A cysteine, the only one in the target sequence, lay among the helices that formed the site examined here. The target was a TetR family transcriptional regulator from Pseudomonas, or possibly one domain of it, and its helical surface mixed acidic and nonpolar side chains with histidines. The binder was an antibody Fv, made of a heavy-chain and a light-chain variable domain.

Target sequence: MAFDRTQQLEQALLAVIAAATKMGVSSDALCAEAVGGLMADRNWQWSLSEHKHGAADEIEEALTKYLLAGVAKSPPTYRESPLL

Starting design: VH: QVQLQESGAEVMKPGASVKISCKATGYIFRLHPIEWVKQRPGHGLEWIGEISLLTDYRYYNEKFKGKATFTADTSSNTAYMQLSSLTSEDSAVYYCARRDKVIDYWGQGTTLTVSS VL: DIELTQSPATLSVTPGDSVSLSCRASQSISDKLHWYQQKSHESPRLLIKYASTLESGIPSRFSGSGSGTDFTLSINSVETEDFGMYFCQQSSGRPFTFGGGTKLEIK

Here is the predicted structure of the unmutated complex.
Amino acid sequence: MAFDRTQQLEQALLAVIAAATKMGVSSDALCAEAVGGLMADRNWQWSLSEHKHGAADEIEEALTKYLLAGVAKSPPTYRESPLL
Amino acid sequence: QVQLQESGAEVMKPGASVKISCKATGYIFRLHPIEWVKQRPGHGLEWIGEISLLTDYRYYNEKFKGKATFTADTSSNTAYMQLSSLTSEDSAVYYCARRDKVIDYWGQGTTLTVSS
Amino acid sequence: DIELTQSPATLSVTPGDSVSLSCRASQSISDKLHWYQQKSHESPRLLIKYASTLESGIPSRFSGSGSGTDFTLSINSVETEDFGMYFCQQSSGRPFTFGGGTKLEIK
Repeated sequence: MAFDRTQQLEQALLAVIAAATKMGVSSDALCAEAVGGLMADRNWQWSLSEHKHGAADEIEEALTKYLLAGVAKSPPTYRESPLL
Repeated sequence: QVQLQESGAEVMKPGASVKISCKATGYIFRLHPIEWVKQRPGHGLEWIGEISLLTDYRYYNEKFKGKATFTADTSSNTAYMQLSSLTSEDSAVYYCARRDKVIDYWGQGTTLTVSS
Repeated sequence: DIELTQSPATLSVTPGDSVSLSCRASQSISDKLHWYQQKSHESPRLLIKYASTLESGIPSRFSGSGSGTDFTLSINSVETEDFGMYFCQQSSGRPFTFGGGTKLEIK
């Protein structure tokens, strides 16, 4: 069950990224703002300084997974031209 | 097929600055952080820091704050590290490396010699 | 900073011997310990990730074990191409840190 919790949290994060993109917010901008907030210790009452690097890593890993899923649905040009 | 090609060896005088380049090929550059590592004889490997291209965040080892500055040019798939106010302690081999959760591919290394 | 202590500093062996290299962390790092090989005049090469997962393309004579603070890299039947430096690296916290290395050399 702890393993299920981790997978549920990852899927929840991916769903929030996807929903923000559907609402017109760039996934890059969303995640950069979130990581910046974690590192700058913004006034988020739930944010804990000892977890900021781990949380930032989770955001970056989710964003990578989200973008790679989008690449997999695109024409194969991504695989031939990684500069996109 | 992932490759990281670093710029050539440098010989510099104390007080100067140097900029080392790291050109990435064979993968989607912006999806993976670039790590920078220093290696000196007798001091092993030291992590300098990383630049996240997705979130534009730069993590510096406190030991290298003020010494190293990371930049990148996504149009040329190239990361840069500038070292300022060079001293003999900066003489080392400098690696760039890719992190895909784990540091998995390394550049060939750039040898920097700082001598008077 | 999380310190990684590797031992021994040097291992002198004959090809065909089996060896174990130790890496000890100053605090628990779970399984976030990775092993690299560096031969003379080369850049490091990833061998083992997350304590025990063999990287693709690495010979099966290499294996890793451990979690928490005590980690071991094992080489079953050392080959001549295996001589060189071995480093552990932790990714549990920043700054990332490396062990001081173990030199595997021919006896």

Nothing was measured in the laboratory: every structure was computed, and every effect was judged from the predicted interface. Residues were numbered sequentially along each chain, without an antibody numbering scheme. Each variant was made from, and compared with, the working design, meaning the best one found up to that point. At first this was the starting design, which could not be placed reliably on the target.

The first variant combined heavy-chain Ile28→Pro and Leu31→Gly, both in CDR-H1, and was predicted to bind worse. Like the starting design, it had no dependable position on the target. Proline restricts the backbone, glycine loosens it, and together the changes removed two branched nonpolar side chains. Either loop shape or lost packing surface could have mattered, and the two changes could not be judged separately.

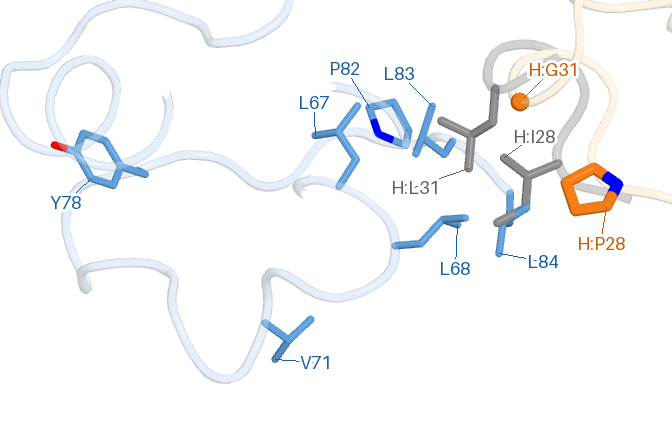
Heavy-chain Ile28→Pro and Leu31→Gly, with old side chains in gray, new ones in orange and target residues, including Leu67, Leu68 and Val71, in blue. Only one of the repeated predictions is pictured each time, with dashes for its possible hydrogen bonds; the description keeps to bonds found in a majority of the models.

Heavy-chain Tyr27→Trp in CDR-H1, paired with light-chain Arg94→Tyr in CDR-L3, also gave weaker predicted binding. The placement of the antibody remained uncertain. One change enlarged an aromatic ring, while the other removed a positive charge that might have suited an acidic target, but neither could be singled out as the cause.

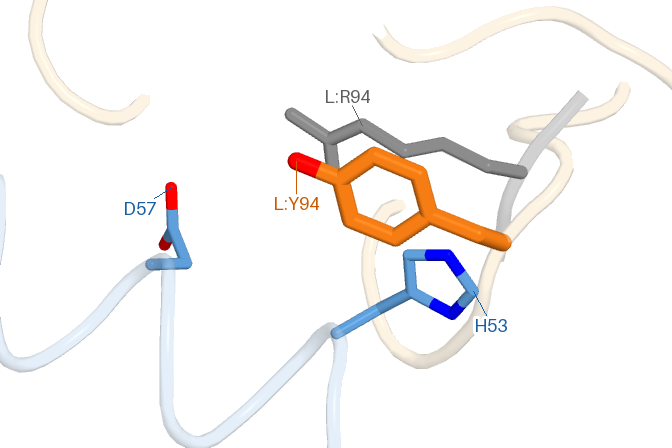
Light-chain Arg94→Tyr, shown with target His53 and Asp57.

With heavy-chain Arg30→Lys alone, predicted affinity decreased. This CDR-H1 change kept the positive charge but replaced the broad guanidinium group with a compact amine that offers fewer hydrogen bonds. Arginine's shape may therefore have mattered, although no trustworthy contacts were available to show it.

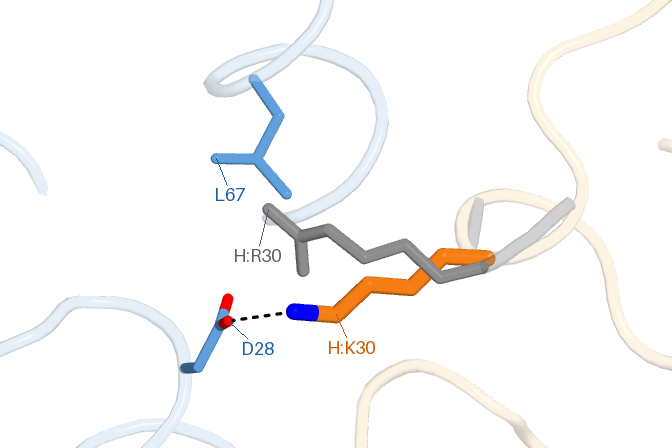
Heavy-chain Arg30→Lys, shown with target Asp28 and Leu67.

In CDR-H2, heavy-chain Thr55→Tyr resulted in lower predicted affinity. A small, branched side chain gave way to a large aromatic one, which may have been harder to accommodate. The complex was too uncertain to reveal any particular clash.

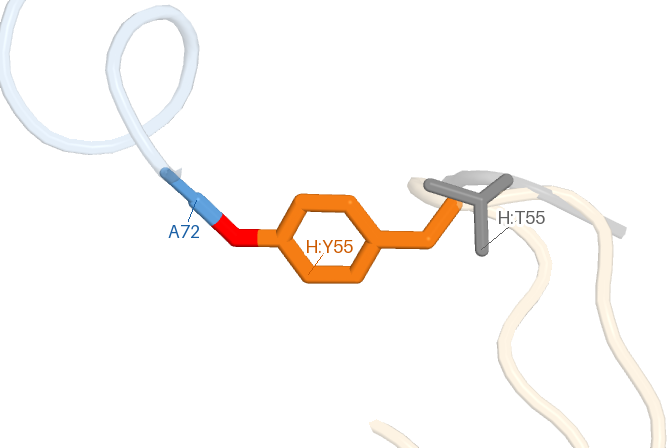
Heavy-chain Thr55→Tyr with target Ala72, the old binder being laid onto the new pose.

The heavy-chain Pro33→Val variant was predicted to bind worse. Valine is similar to proline in size and is also nonpolar, but it does not lock the backbone. A loss of rigidity at the end of CDR-H1 was a possible explanation, with no reliable structure to support it.

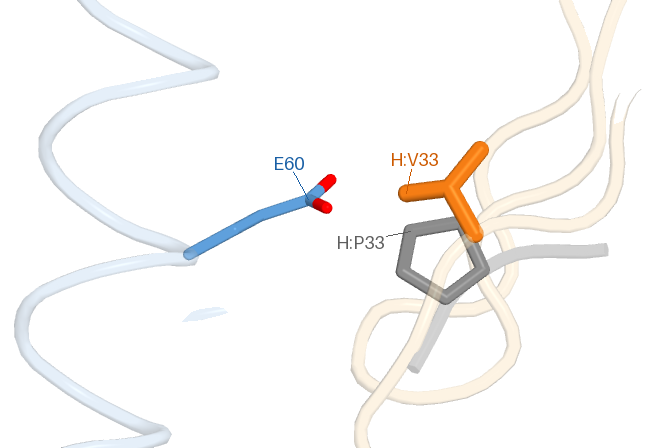
Heavy-chain Pro33→Val, shown with target Glu60.

Heavy-chain Leu54→Ile and Arg58→Thr, made together in CDR-H2, left predicted binding essentially unchanged. The first rearranged a nonpolar side chain and the second removed a long, charged one. The antibody still lacked a well-defined position, and the result could not distinguish two neutral changes from two that cancelled out.

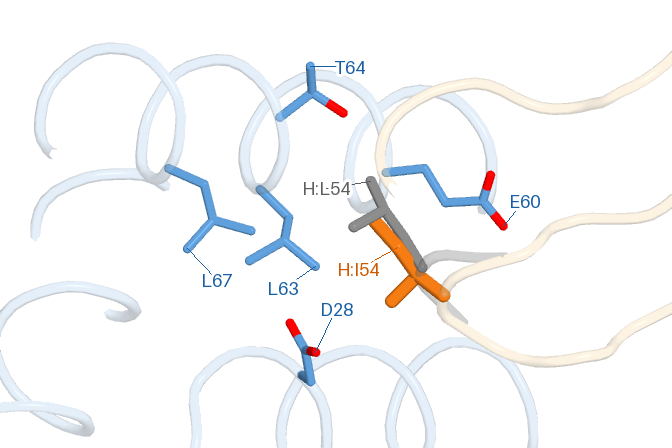
Heavy-chain Leu54→Ile, shown with target Asp28, Glu60, Leu63, Thr64 and Leu67.

Predicted affinity was also about the same after heavy-chain Tyr59→Lys in CDR-H2. The new lysine rested against target His53, whereas no contact could be assigned to the tyrosine in the starting design. It formed no salt bridge, however, and adding a positive charge here brought no clear advantage, so the change was not kept.

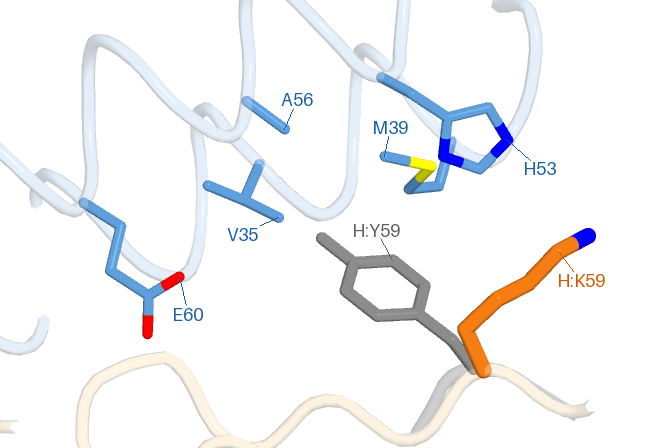
Heavy-chain Tyr59→Lys, shown with target Val35, Met39, His53, Ala56 and Glu60.

Heavy-chain Leu31→Arg made predicted binding weaker. Again the antibody could not be placed with confidence. Both glycine, in the earlier pair, and arginine had now replaced this CDR-H1 leucine in variants that fared worse. This was consistent with a preference for a nonpolar side chain of some size, though only the arginine had been tested alone.

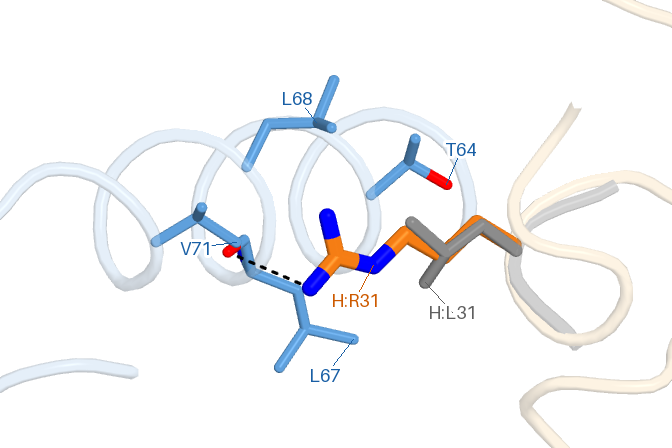
Heavy-chain Leu31→Arg, shown with target Thr64, Leu67, Leu68 and Val71.

When heavy-chain Pro33→Ala in CDR-H1 was combined with heavy-chain Tyr57→Asp in CDR-H2, predicted affinity decreased. No dependable contacts emerged. The pair removed the proline's backbone constraint and exchanged an aromatic ring for a negative charge on an antibody facing an acidic protein. Either might have been unfavorable, and the starting design remained the working design.

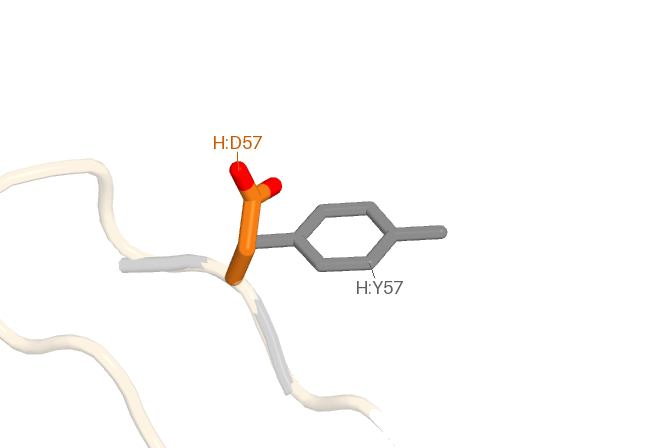
Heavy-chain Tyr57→Asp, with the old binder laid onto the new pose and no target residue close enough to be drawn.

The next variant, heavy-chain Leu54→Lys in CDR-H2, was predicted to bind better. Where the leucine had no assignable partners, the lysine formed a salt bridge with target Glu60, donated a hydrogen bond to Thr64 and lay against Leu63. Lysine has a hydrocarbon stem and a charged tip, so it plausibly suited a stretch of helix where nonpolar and polar groups sat side by side. Leucine and isoleucine could offer only the nonpolar part. This variant became the working design.

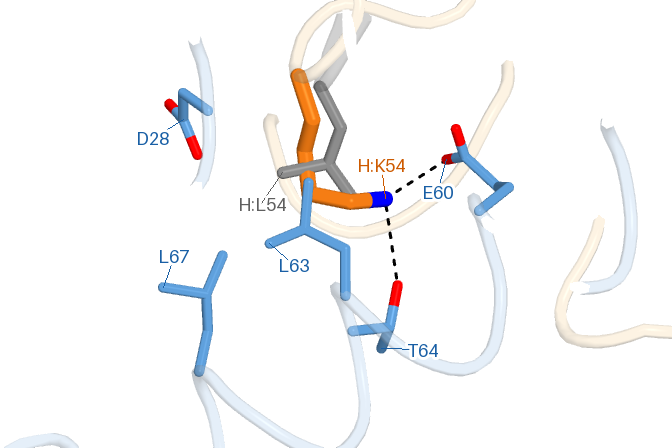
Heavy-chain Leu54→Lys, shown with target Asp28, Glu60, Leu63, Thr64 and Leu67.

Light-chain Phe96→Asn in CDR-L3 gave much stronger predicted binding. Neither side chain made a consistent contact with the target, so direct interactions did not explain the gain. Elsewhere, heavy-chain Glu50 was no longer close to the like-charged target Asp57, and heavy-chain Tyr59 lost its contact with target His53. This light-chain position usually lies near the junction of the two variable domains, and a smaller, polar residue may have let the loops settle in a way that eased the repulsion between the acids. The change was carried forward.

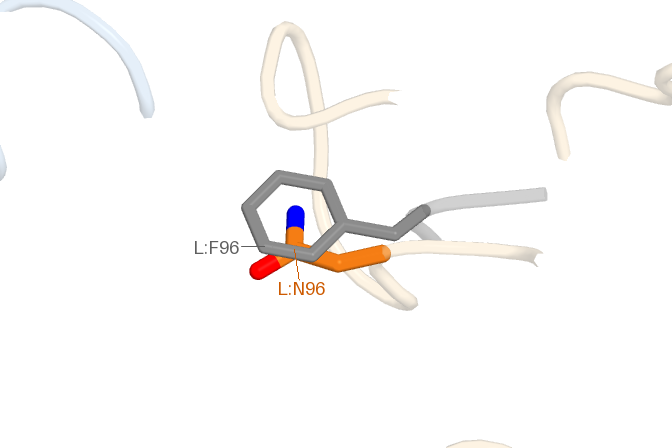
Light-chain Phe96→Asn, with no target residue near enough to be drawn.

Predicted affinity increased again with light-chain Ser92→Arg and Gly93→Asn, also in CDR-L3. The serine had only grazed target His53 and Gly54, and the glycine had made little contact with His53. In their place, the arginine formed a hydrogen bond to the backbone of target Glu50, and the asparagine sat against His53. The longer side chains appeared to reach a part of the site that the small ones had left nearly unused. This comparison did not divide the credit between them, and both entered the working design.

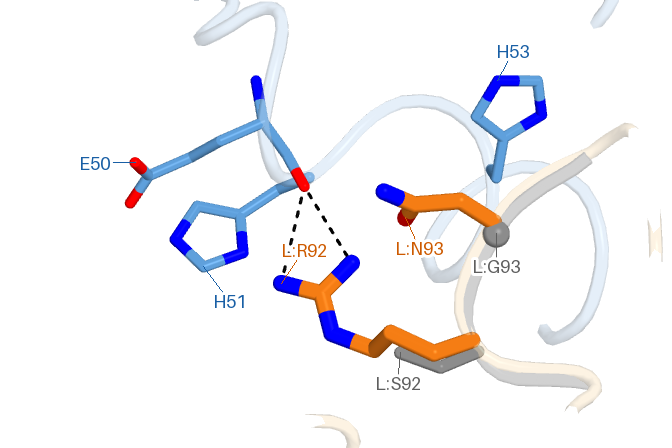
Light-chain Ser92→Arg and Gly93→Asn, shown with target Glu50, His51 and His53.

After heavy-chain Ser52→Lys in CDR-H2, predicted affinity was far lower. The serine had been hydrogen-bonded to target Glu60; the lysine instead lay against Glu60 and formed a salt bridge with target Asp57. Around it, heavy-chain Tyr57 lost contact with target Gly36, heavy-chain Tyr59 shifted from target Met39 to His53, and light-chain Arg92 lost its backbone hydrogen bond. Heavy-chain Glu50 also came close to target Asp57 again. The long side chain had probably pushed the interface out of register, at a cost that the new salt bridge did not repay.

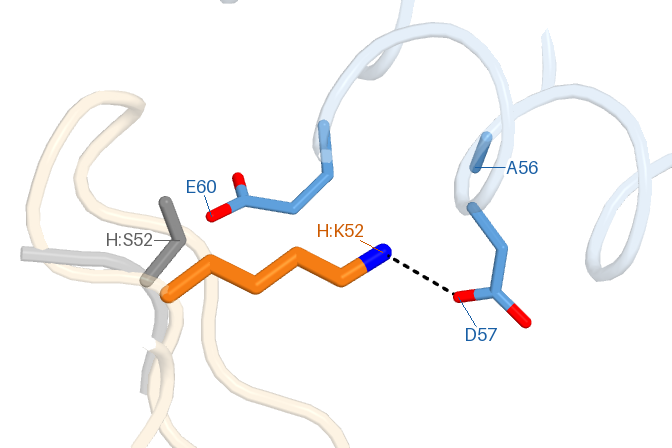
Heavy-chain Ser52→Lys, shown with target Ala56, Asp57 and Glu60.

Heavy-chain Lys54→Leu together with light-chain Arg92→Ser restored two starting residues, and the variant was predicted to bind much worse. The leucine still touched target Glu60, Leu63, Thr64 and Leu67, but could make neither the salt bridge nor the hydrogen bond. The serine lost the bond to the backbone of target Glu50 and only brushed His53 and Gly54. Heavy-chain Thr55 gained a contact with target Val35, while heavy-chain Ile28 lost its contact with Val71. Polar interactions had disappeared in two separate parts of the site, which probably accounted for the size of the drop.

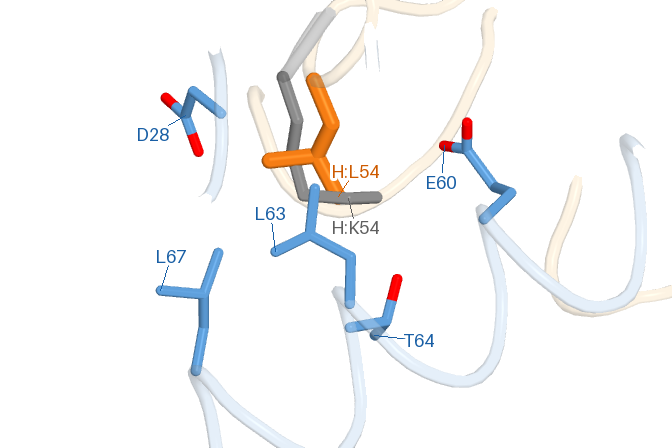
Heavy-chain Lys54→Leu, shown with target Asp28, Glu60, Leu63, Thr64 and Leu67.

In CDR-H3, heavy-chain Arg99→Phe sharply decreased predicted affinity. The arginine had formed a salt bridge with target Asp57, whereas the phenylalanine made only a glancing contact with Glu61. New hydrogen bonds appeared from heavy-chain Thr55 to target Glu60 and from light-chain Arg94 to the backbone of target His53, but heavy-chain Lys54 lost contact with target Leu67. An uncharged ring was evidently a poor substitute for a cation beside these acidic residues.

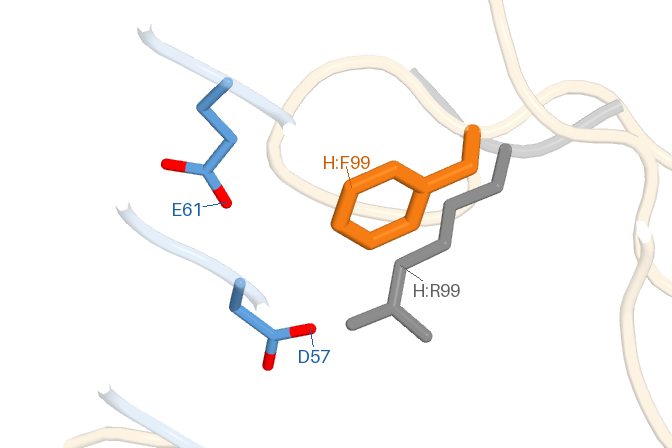
Heavy-chain Arg99→Phe, shown with target Asp57 and Glu61.

Predicted binding was likewise far weaker with heavy-chain Arg99→Ser. The salt bridge to target Asp57 was gone, and the antibody could no longer be positioned reliably. Since a large aromatic residue and a small polar one had both fared badly, the likeliest requirement here was a positive charge with enough reach to meet the aspartate.

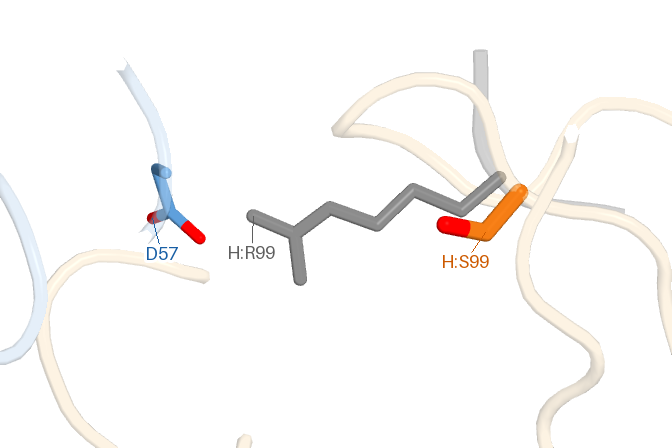
Heavy-chain Arg99→Ser, shown with target Asp57.

Heavy-chain Tyr57→Asp, this time on its own, led to much lower predicted affinity. In the working design, the tyrosine lay across target Val35, Gly36 and Met39, where the glycine's lack of a side chain left room for a flat ring. With aspartate, the placement of the antibody became uncertain. A short, charged side chain was presumably unable to cover this nonpolar patch and costly to bury against it. The result agreed with the earlier pair containing this change.

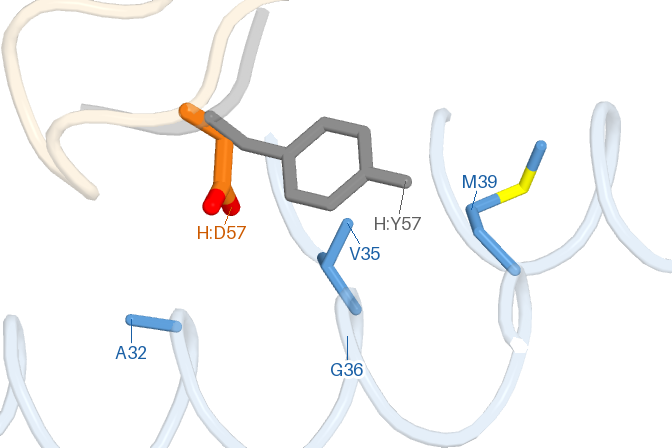
Heavy-chain Tyr57→Asp with target Ala32, Val35, Gly36 and Met39, the variant being laid onto the earlier design's pose.

Made alone, heavy-chain Lys54→Leu gave a variant that was predicted to bind worse. The leucine kept contact with target Leu63, Thr64 and Leu67 but lost the salt bridge to Glu60 and the hydrogen bond to Thr64. Heavy-chain Ile28 again lost contact with target Val71. Nonpolar contact thus seemed to supply only part of the lysine's value. The decline was smaller than when light-chain Arg92→Ser accompanied it, suggesting that the arginine made a contribution of its own.

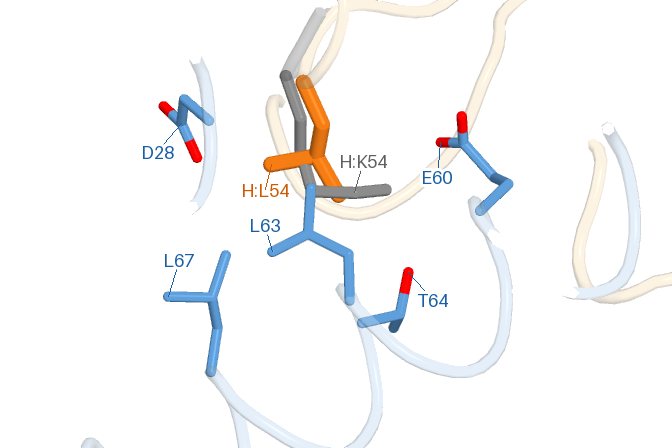
The single change heavy-chain Lys54→Leu, shown with target Asp28, Glu60, Leu63, Thr64 and Leu67.

The best design overall carried heavy-chain Leu54→Lys and light-chain Ser92→Arg, Gly93→Asn and Phe96→Asn. It was predicted to bind far better than the starting design, and its interface was modelled with confidence.

Final design: VH: QVQLQESGAEVMKPGASVKISCKATGYIFRLHPIEWVKQRPGHGLEWIGEISLKTDYRYYNEKFKGKATFTADTSSNTAYMQLSSLTSEDSAVYYCARRDKVIDYWGQGTTLTVSS VL: DIELTQSPATLSVTPGDSVSLSCRASQSISDKLHWYQQKSHESPRLLIKYASTLESGIPSRFSGSGSGTDFTLSINSVETEDFGMYFCQQSRNRPNTFGGGTKLEIK

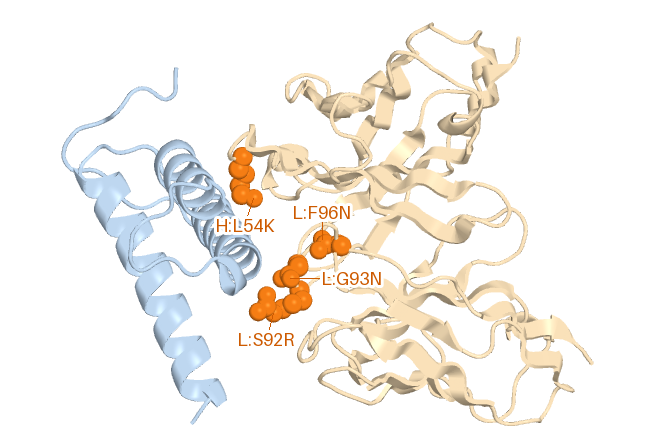
The whole final complex, with the target in pale blue, the binder in pale orange and the side chains that differ from the start as orange spheres.

Overall, the predictions favored long, positively charged side chains placed at particular acids of the target. The best-supported were heavy-chain Arg99 at target Asp57 and heavy-chain Lys54 at target Glu60 and Thr64. Heavy-chain Arg30 met target Asp28 and light-chain Arg94 also met Asp57, although both had been changed only before the interface was well defined. Around the target's Glu50 backbone and His53, the predictions preferred the reach of light-chain Arg92 and Asn93 to serine and glycine.

The nonpolar patches called for matching surfaces. Heavy-chain Tyr57 covered target Val35, Gly36 and Met39, with heavy-chain Tyr59 beside it on Met39 and heavy-chain Thr55 against target Cys31 and Ala32. Heavy-chain Leu31 lay against target Leu67 and Leu68, and heavy-chain Ile28 against Val71. Next to target Glu60, the predictions favored the compact heavy-chain Pro33 and Ser52, and away from direct contact they favored asparagine over phenylalanine at light-chain position 96. They argued against leaving heavy-chain position 99 or 54 uncharged, putting an acid on the nonpolar patch or close to target Asp57, and adding a long cation where a small residue already fitted, even when it gained a salt bridge.